# Fitting a nanobody to a Marinomonas ABM domain

A surface that mixes charged and nonpolar groups poses a chemical problem: a binder must cover the nonpolar parts without stranding buried charges or backbone groups. Here that surface was a set of helices and neighboring strands on an ABM domain-containing protein from Marinomonas, and the binder was a 122-residue nanobody. All structures and binding outcomes were computed, with no experimental measurement behind them.

Target sequence: MYVITVVFIVYQENMEEFSTLVNKQAVDSLTKESECHLFDVAVGEGNGTTVPFFLYEIYSTKASFDAHLASDHFSDFSDKTASMVVKKDVQAWNKIN

Starting nanobody: QVQLVESGGGLVQAGASLRLSCAASGSYLDDAYIVRGWYRQAPGKQRELVAAIAIDTGVTNYADSVKGRFTISRDRAKNMVYLQMNSLKPEDTAVYYCNFRAYLGFSDENSWGQGTQVTVSS

Backbone model:
């Protein structure tokens, strides 16, 4: 299986709205994509200016993740959150267990 | 960065076909997680996804309203993306924009063309 990790660094003032949007993205991914098997969201400790969010996602294959990137719900999430995010880091892994 | 040029729009009657083209030039054309697509916006409406294609794998996605009528394709050697639009309806009237997204580690490229008008008369 194909694992995706994402770290979002989010402006503190956008934390609540970002949390709502990323949770909707998690639900949409799990319900609309048969090849999305897990989409967990965690929030880290903020520093008063920014707050980190960590996403752990599992897809069947790289092509399954490409389908996620091409989806309406990903496009909508990306457009609505672009101004809320200081930076993001996306990494891909192959699951070994 | 990435520059996008659309062509192929115009005025046609319902039931006709059109083919839109989008040429991409600039940096980052070889990145691993490139998704290219077509969006459209009718007057007074929000912009909506029409079709998208992942360049590496060829995986596609279509809006329900265009499935079976529109086909997105790519020519990787020419950095071209096409939208074949068959059986056009008046409700397909919109400005069509091509889009380029590269989804790298800590970088994010999201570029838009200037748009091409498609008008379908009844």
């Amino acid at each position: 299986m194909y694992v995706i990790t994402v770290v979002f660094i989010v402006y503190q003032e956008n934390m609540e709205e970002f949390s709502t949007l990323v949770n909707k993205q998690a639900v949409d991914s799990l319900t609309k994509e048969s090849e999305c098997h897990l989409f967990d969201v965690a929030v880290g400790e903020g520093n008063g200016t920014t707050v980190p969010f960590f996403l752990y996602e599992i897809y069947s294959t790289k092509a399954s993740f490409d389908a996620h990137l091409a989806s309406d719900h990903f496009s909508d999430f990306s457009d609505k959150t672009a101004s809320m995010v200081v930076k993001k880091d996306v990494q891909a892994w192959n699951k070994i267990n | 960065q990435v520059q996008l040029v659309e062509s192929g729009g115009g005025l046609v009657q319902a039931g006709a076909s059109l083919r839109l083209s989008c040429a991409a030039s600039g940096s980052y054309l070889d990145d691993a997680y490139i998704v290219r697509g077509w969006y459209r916006q009718a007057p007074g409406k929000q912009r909506e996804l029409v079709a998208a294609i992942a360049i590496d794998t060829g995986v596609t996605n279509y809006a329900d309203s265009v499935k079976g009528r529109f086909t997105i394709s790519r020519d990787r050697a020419k950095n071209m993306v096409y939208l074949q639009m068959n059986s056009l309806k008046p409700e397909d009237t919109a400005v069509y924009y091509c889009n380029f997204r590269a989804y790298l580690g800590f970088s994010d490229e999201n570029s838009w063309g200037q748009g091409t008008q498609v008008t379908v008369s009844s």

Numbering ran sequentially along each chain rather than by an antibody scheme. Each round mutated the running best and was compared with it.

## Round 1: Position 104

Glutamate in place of Leu104, in the binder's CDR3, boosted predicted affinity. Leucine had only grazed target Val90, and glutamate found no stable partner. Binder Arg101 settled against target Ser75, while binder Gly105 lost its backbone hydrogen bond with target Val90. These changes did not clearly explain the gain. The mutation was carried forward.

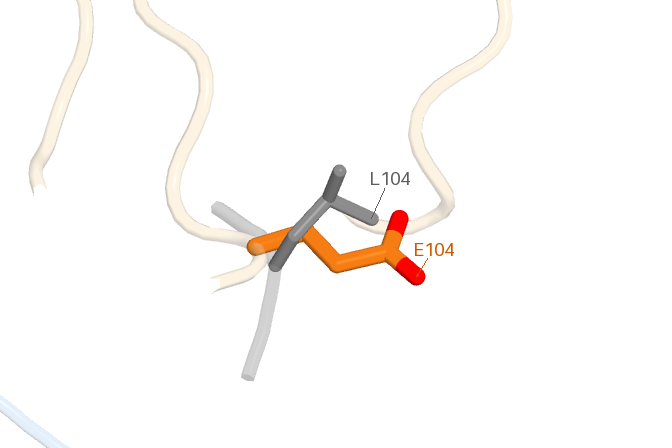
Glutamate (orange) in place of Leu104 (gray), with no target residue, blue in the close-ups, near enough to be drawn. These views use one predicted model apiece and draw its polar contacts as dashes; the text follows the consensus of the predictions, so the two can differ.

## Round 2: Position 33

With arginine in place of CDR1 Tyr33, predicted engagement of the target waned. Tyrosine had hydrogen-bonded to target Tyr2 and rested against Phe65 and Leu69. Arginine kept only the Phe65 contact, suggesting that a flexible, charged chain was a poor substitute for the ring. Binder Gly105 regained its bond with target Val90, but the variant was set aside.

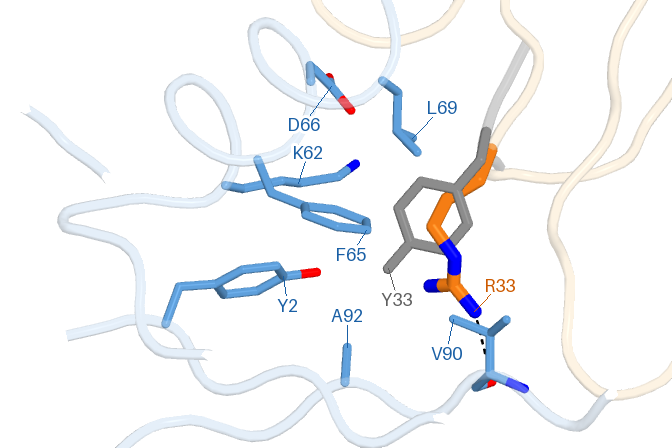
Arginine in place of Tyr33, with target residues including Tyr2, Phe65 and Leu69.

## Round 3: Position 56

In this model, tyrosine in place of CDR2 Asp56 appeared to leave the binder far worse at binding. Aspartate had formed a salt bridge with target Lys62, despite lying near the like-charged target Asp66. The variant could not be placed reliably, probably because it lost that charge pairing, though added bulk may have contributed. Asp56 stayed.

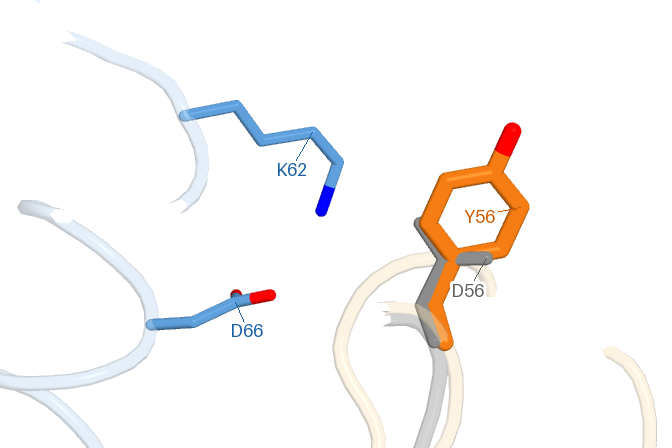
Tyrosine in place of Asp56, beside target Lys62 and Asp66.

## Round 4: Position 35

With phenylalanine in place of CDR1 Val35, predicted engagement was greatly reduced relative to the running best. Valine had nestled against target Leu69 and Ala70, whereas the variant had no dependable binding arrangement. An aromatic ring was plausibly too large for this close approach to the helix. Val35 was kept.

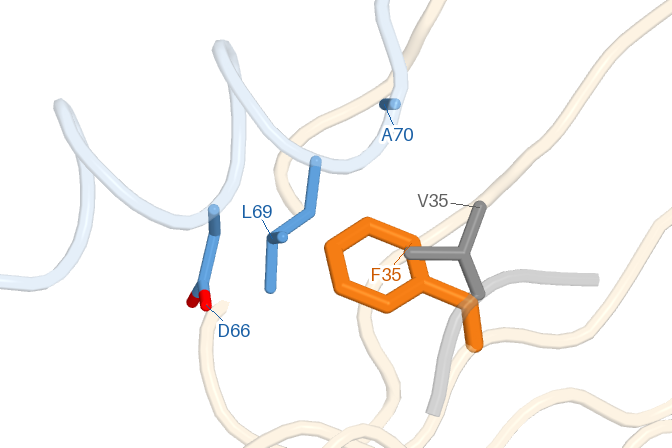
Phenylalanine in place of Val35, with target Asp66, Leu69 and Ala70.

## Round 5: Position 33

Serine in place of Tyr33 weakened predicted binding. It only brushed target Lys62, Phe65 and Leu69, and the hydrogen bond to target Tyr2 disappeared. Serine retained a hydroxyl but apparently lacked the ring's reach and nonpolar surface. The bond between binder Gly105 and target Val90 again returned without rescuing the variant, so Tyr33 remained.

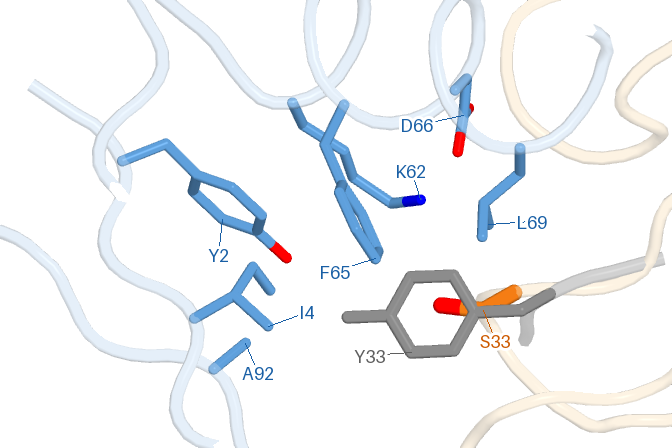
Serine in place of Tyr33, with target residues including Tyr2, Lys62, Phe65 and Leu69.

## Round 6: Position 61

Binding was evaluated for glutamine in place of CDR2 Asn61, which hurt predicted affinity severely. Asparagine had lain against target Ala70 and hydrogen-bonded to its backbone. Glutamine offered the same amide on a chain one methylene longer, yet the complex became uncertain, suggesting that the bond required precise spacing. The mutation was dropped.

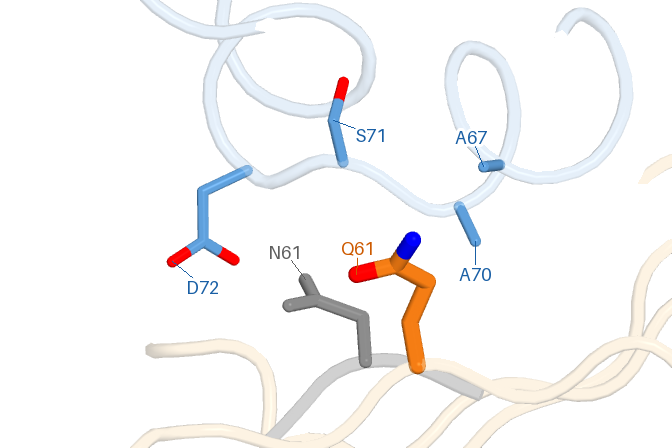
Glutamine in place of Asn61, near target Ala67, Ala70, Ser71 and Asp72.

## Round 7: Position 103

Lysine in place of CDR3 Tyr103 badly compromised predicted affinity. The ring had covered target Leu69 and Phe74, and without it no trustworthy complex emerged. Lysine presumably offered this hydrophobic patch less surface while bringing a charge that would be costly to bury. Tyr103 was retained.

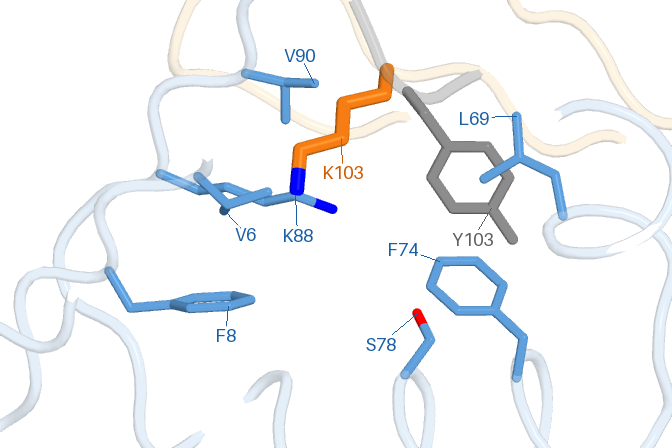
Lysine in place of Tyr103, overlaid on the earlier design's pose, with target residues including Leu69 and Phe74.

## Round 8: Position 101

With threonine in place of CDR3 Arg101, predicted engagement fell steeply. Arginine had leaned on target Ser75 and formed a salt bridge with Asp79. The variant's position on the target was unresolved, probably because threonine had neither the length nor the charge for that pairing. The running best stood.

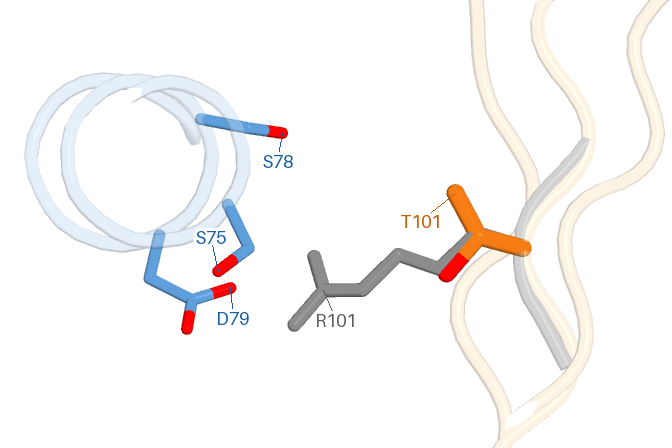
Threonine in place of Arg101, overlaid on the earlier design's pose, with target Ser75, Ser78 and Asp79.

## Round 9: Positions 33 and 35

Phenylalanine in place of Tyr33, together with leucine in place of Val35, appeared to leave the modelled binder far worse at binding. No reliable arrangement was found. Phenylalanine lacked the hydroxyl for bonding to target Tyr2, while leucine added bulk where valine had met target Leu69 and Ala70. Either could have been responsible, and neither was kept.

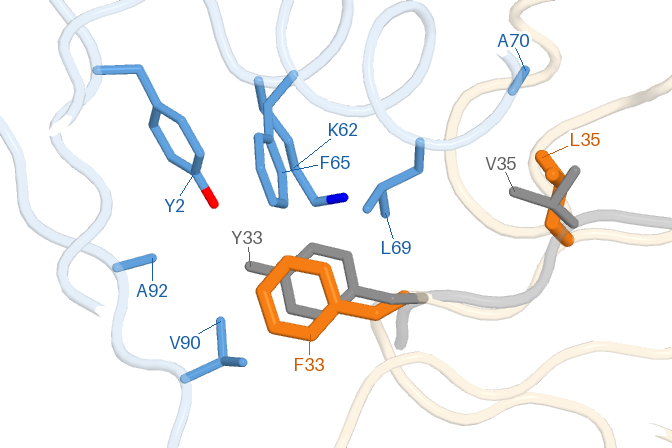
Phenylalanine in place of Tyr33 and leucine in place of Val35, with target residues including Tyr2, Phe65, Leu69 and Ala70.

## Round 10: Positions 32 and 106

With proline in place of CDR1 Ala32 and serine in place of CDR3 Phe106, predicted engagement was greatly improved relative to the running best. Alanine had skimmed target Lys62, whereas proline's backbone hydrogen-bonded to it. Serine preserved phenylalanine's main-chain bond with target Lys88, which needed no ring. Proline may also have stiffened CDR1, but credit could not be divided between the mutations. Both were carried forward.

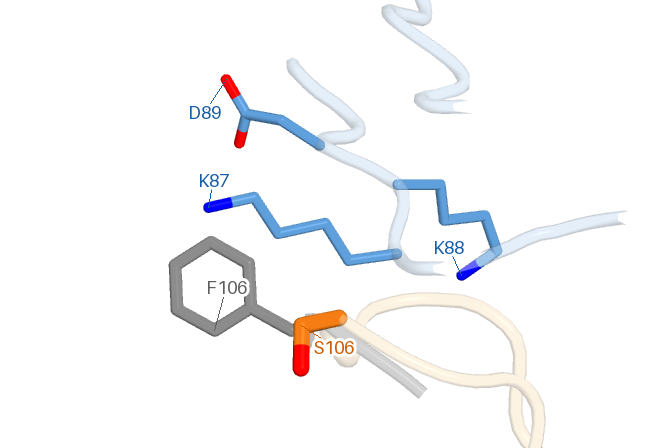
Serine in place of Phe106, beside target Lys87, Lys88 and Asp89.

## Round 11: Positions 57 and 61

Valine in place of CDR2 Thr57, combined with glutamine in place of Asn61, greatly weakened predicted binding. Threonine had contacted target Ala63 and hydrogen-bonded to Asp66, a bond that valine's side chain could not make. Asn61 had by now bonded to target Asp72 as well as Ala70. The variant had no credible placement, but glutamine alone had done the same in round 6, leaving valine's effect unknown. Both were discarded.

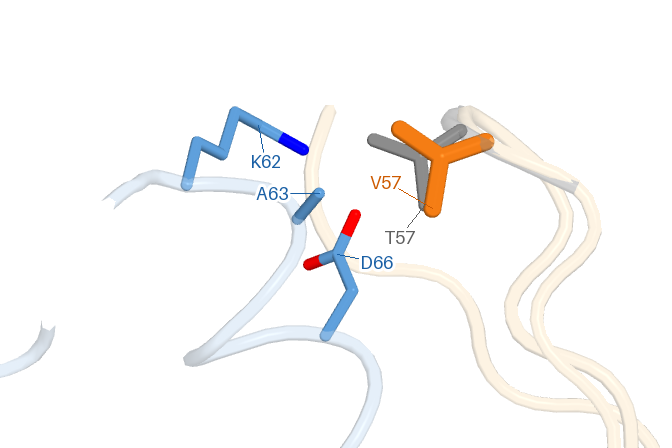
Valine in place of Thr57, with target Lys62, Ala63 and Asp66.

## Round 12: Position 61

Binding was evaluated for lysine in place of Asn61, which sharply hurt predicted affinity. Lysine might in principle have paired with target Asp72, but the complex could not be modelled with confidence. Like glutamine, it was probably too long to reproduce asparagine's close fit to the target's Ala70 backbone. Asn61 stayed.

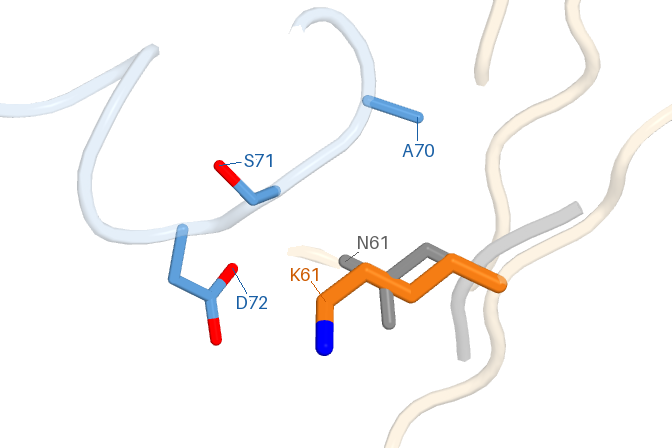
Lysine in place of Asn61, near target Ala70, Ser71 and Asp72.

## Round 13: Positions 108 and 110

Glutamate in place of Asp108 and phenylalanine in place of Asn110, both in CDR3, heavily compromised predicted affinity. Aspartate had hydrogen-bonded to target Ser78 and formed a salt bridge with Lys88, whereas glutamate held no lasting contact. Phenylalanine lay against target Ala82, replacing asparagine's faint contact with Asp79. Binder Ser106 also lost its backbone bond with target Lys88. The polar losses seemed to outweigh the new packing, though neither mutation was isolated. Neither was kept.

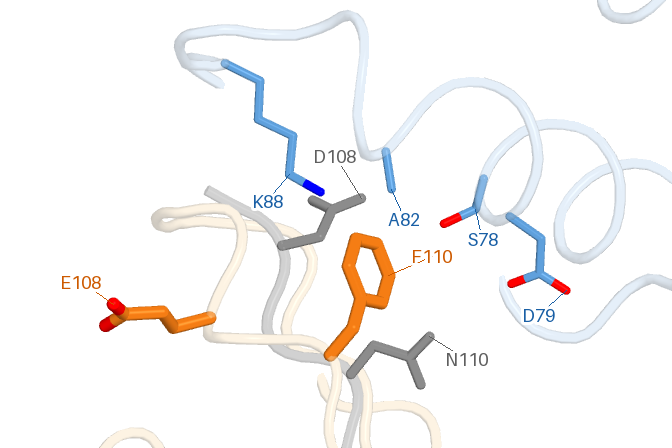
Glutamate in place of Asp108 and phenylalanine in place of Asn110, with target Ser78, Asp79, Ala82 and Lys88.

## Round 14: Position 56

With asparagine in place of Asp56, predicted engagement waned drastically, and the binding arrangement became uncertain. Asparagine was about the same size but neutral, so the salt bridge with target Lys62 apparently mattered more than any relief of repulsion from target Asp66. The mutation was dropped.

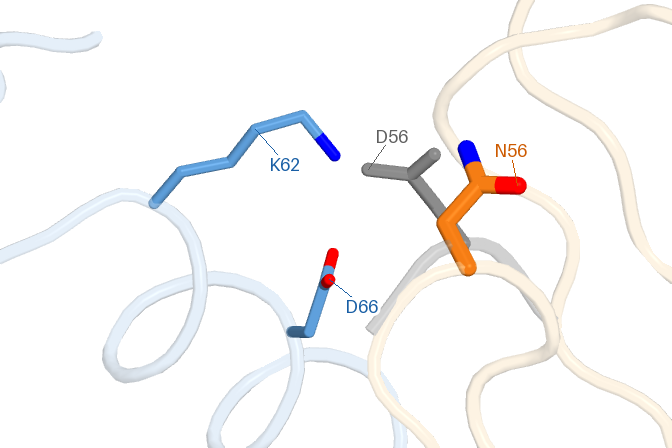
Asparagine in place of Asp56, beside target Lys62 and Asp66.

## Round 15: Position 107

In this model, lysine in place of CDR3 Ser107 appeared to leave the binder far better at binding. Serine had made only glancing contact with target Lys88, while lysine reached the backbone of target Val85 and hydrogen-bonded to it. Binder Asn110 also gained a hydrogen bond to target Asp79. The long, amine-tipped chain plausibly helped secure this stretch of the loop, and it was carried forward.

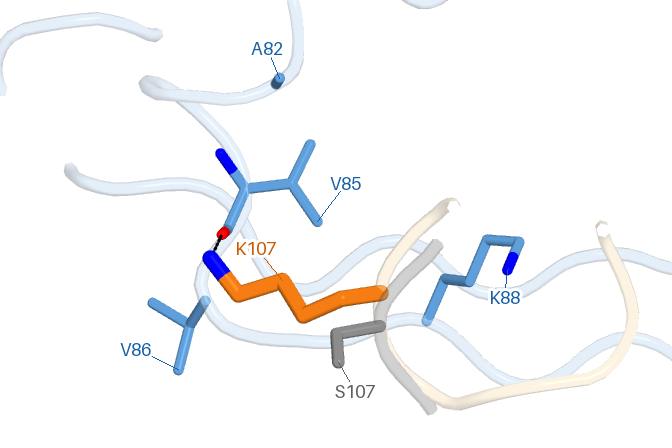
Lysine in place of Ser107, with target Ala82, Val85, Val86 and Lys88.

## Round 16: Position 56

With asparagine in place of Asp56, now alongside Lys107, predicted engagement was reduced relative to the running best. The salt bridge with target Lys62 dwindled to a marginal contact, and binder Tyr33 lost its packing against the same lysine. The penalty was milder than in round 14, perhaps because CDR3 now held the complex in place. Asp56 was retained.

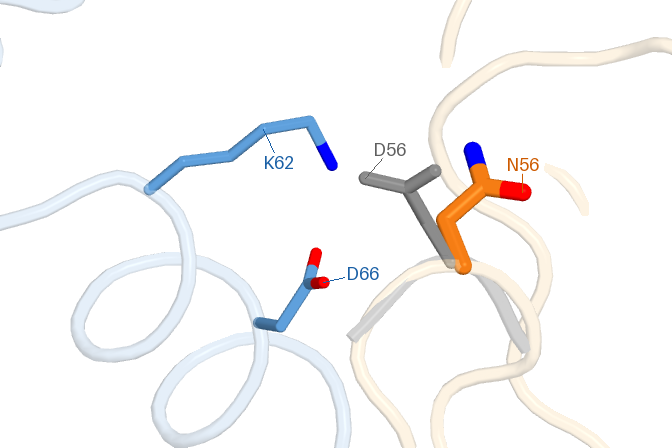
Asparagine in place of Asp56 in the Lys107 design, beside target Lys62 and Asp66.

## Round 17: Position 107

Proline in place of Lys107 weakened predicted binding. It could not donate the hydrogen bond to target Val85 and made no persistent contact. Binder Ser106 shifted against target Lys87 and Lys88, exchanging its main-chain bond with Lys88 for a side-chain bond to that residue's backbone. This apparently did not compensate, and Lys107 stayed.

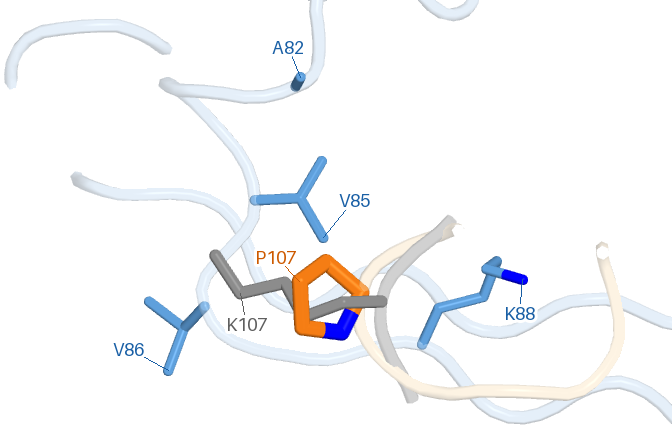
Proline in place of Lys107, with target Ala82, Val85, Val86 and Lys88.

## Round 18: Position 101

Binding was evaluated for aspartate in place of Arg101, which greatly hurt predicted affinity. Arginine had rested on target Ser75 and paired with Asp79, and the variant could not be positioned convincingly. Like threonine, aspartate lacked reach and positive charge, and it may also have repelled target Asp79. The mutation was not kept.

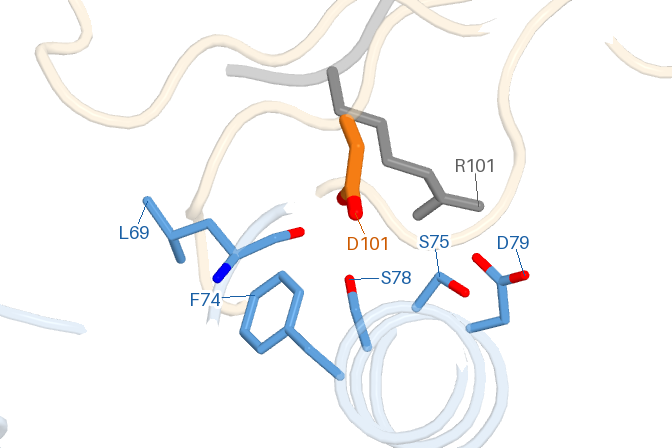
Aspartate in place of Arg101, overlaid on the earlier design's pose, with target residues including Ser75 and Asp79.

## What this target wants from a binder

The best design came from round 15 and carried Pro32, Glu104, Ser106 and Lys107. It was predicted to bind far better than the starting nanobody, with a confidently modelled interface.

Final nanobody: QVQLVESGGGLVQAGASLRLSCAASGSYLDDPYIVRGWYRQAPGKQRELVAAIAIDTGVTNYADSVKGRFTISRDRAKNMVYLQMNSLKPEDTAVYYCNFRAYEGSKDENSWGQGTQVTVSS

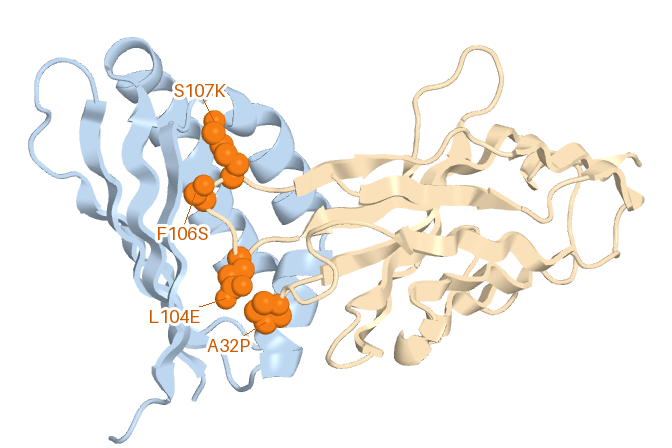
The final complex, with the target in pale blue, the binder in pale orange and side chains that differ from the start as orange spheres.

The predictions favored a nonpolar center: binder Tyr33 and Tyr103 over target Phe65, Leu69 and Phe74, with compact Val35 against target Leu69 and Ala70. Around it they favored complementary charges, with binder Asp56 facing target Lys62 and binder Arg101 facing target Asp79. Target backbone groups called for donors of suitable length: short Asn61 for Ala70 and long Lys107 for Val85.

Other positions had less direct support. Binder Thr57 bonded to target Asp66, and binder Asp108 to target Ser78 and Lys88, but neither was mutated alone. Pro32 and Ser106 were favored as a pair, and Glu104 was favored without a steady contact.

The predictions argued against replacing either tyrosine with a small or charged residue, adding bulk at binder position 35, lengthening position 61, removing the charge at 56 or 101, or putting proline at 107.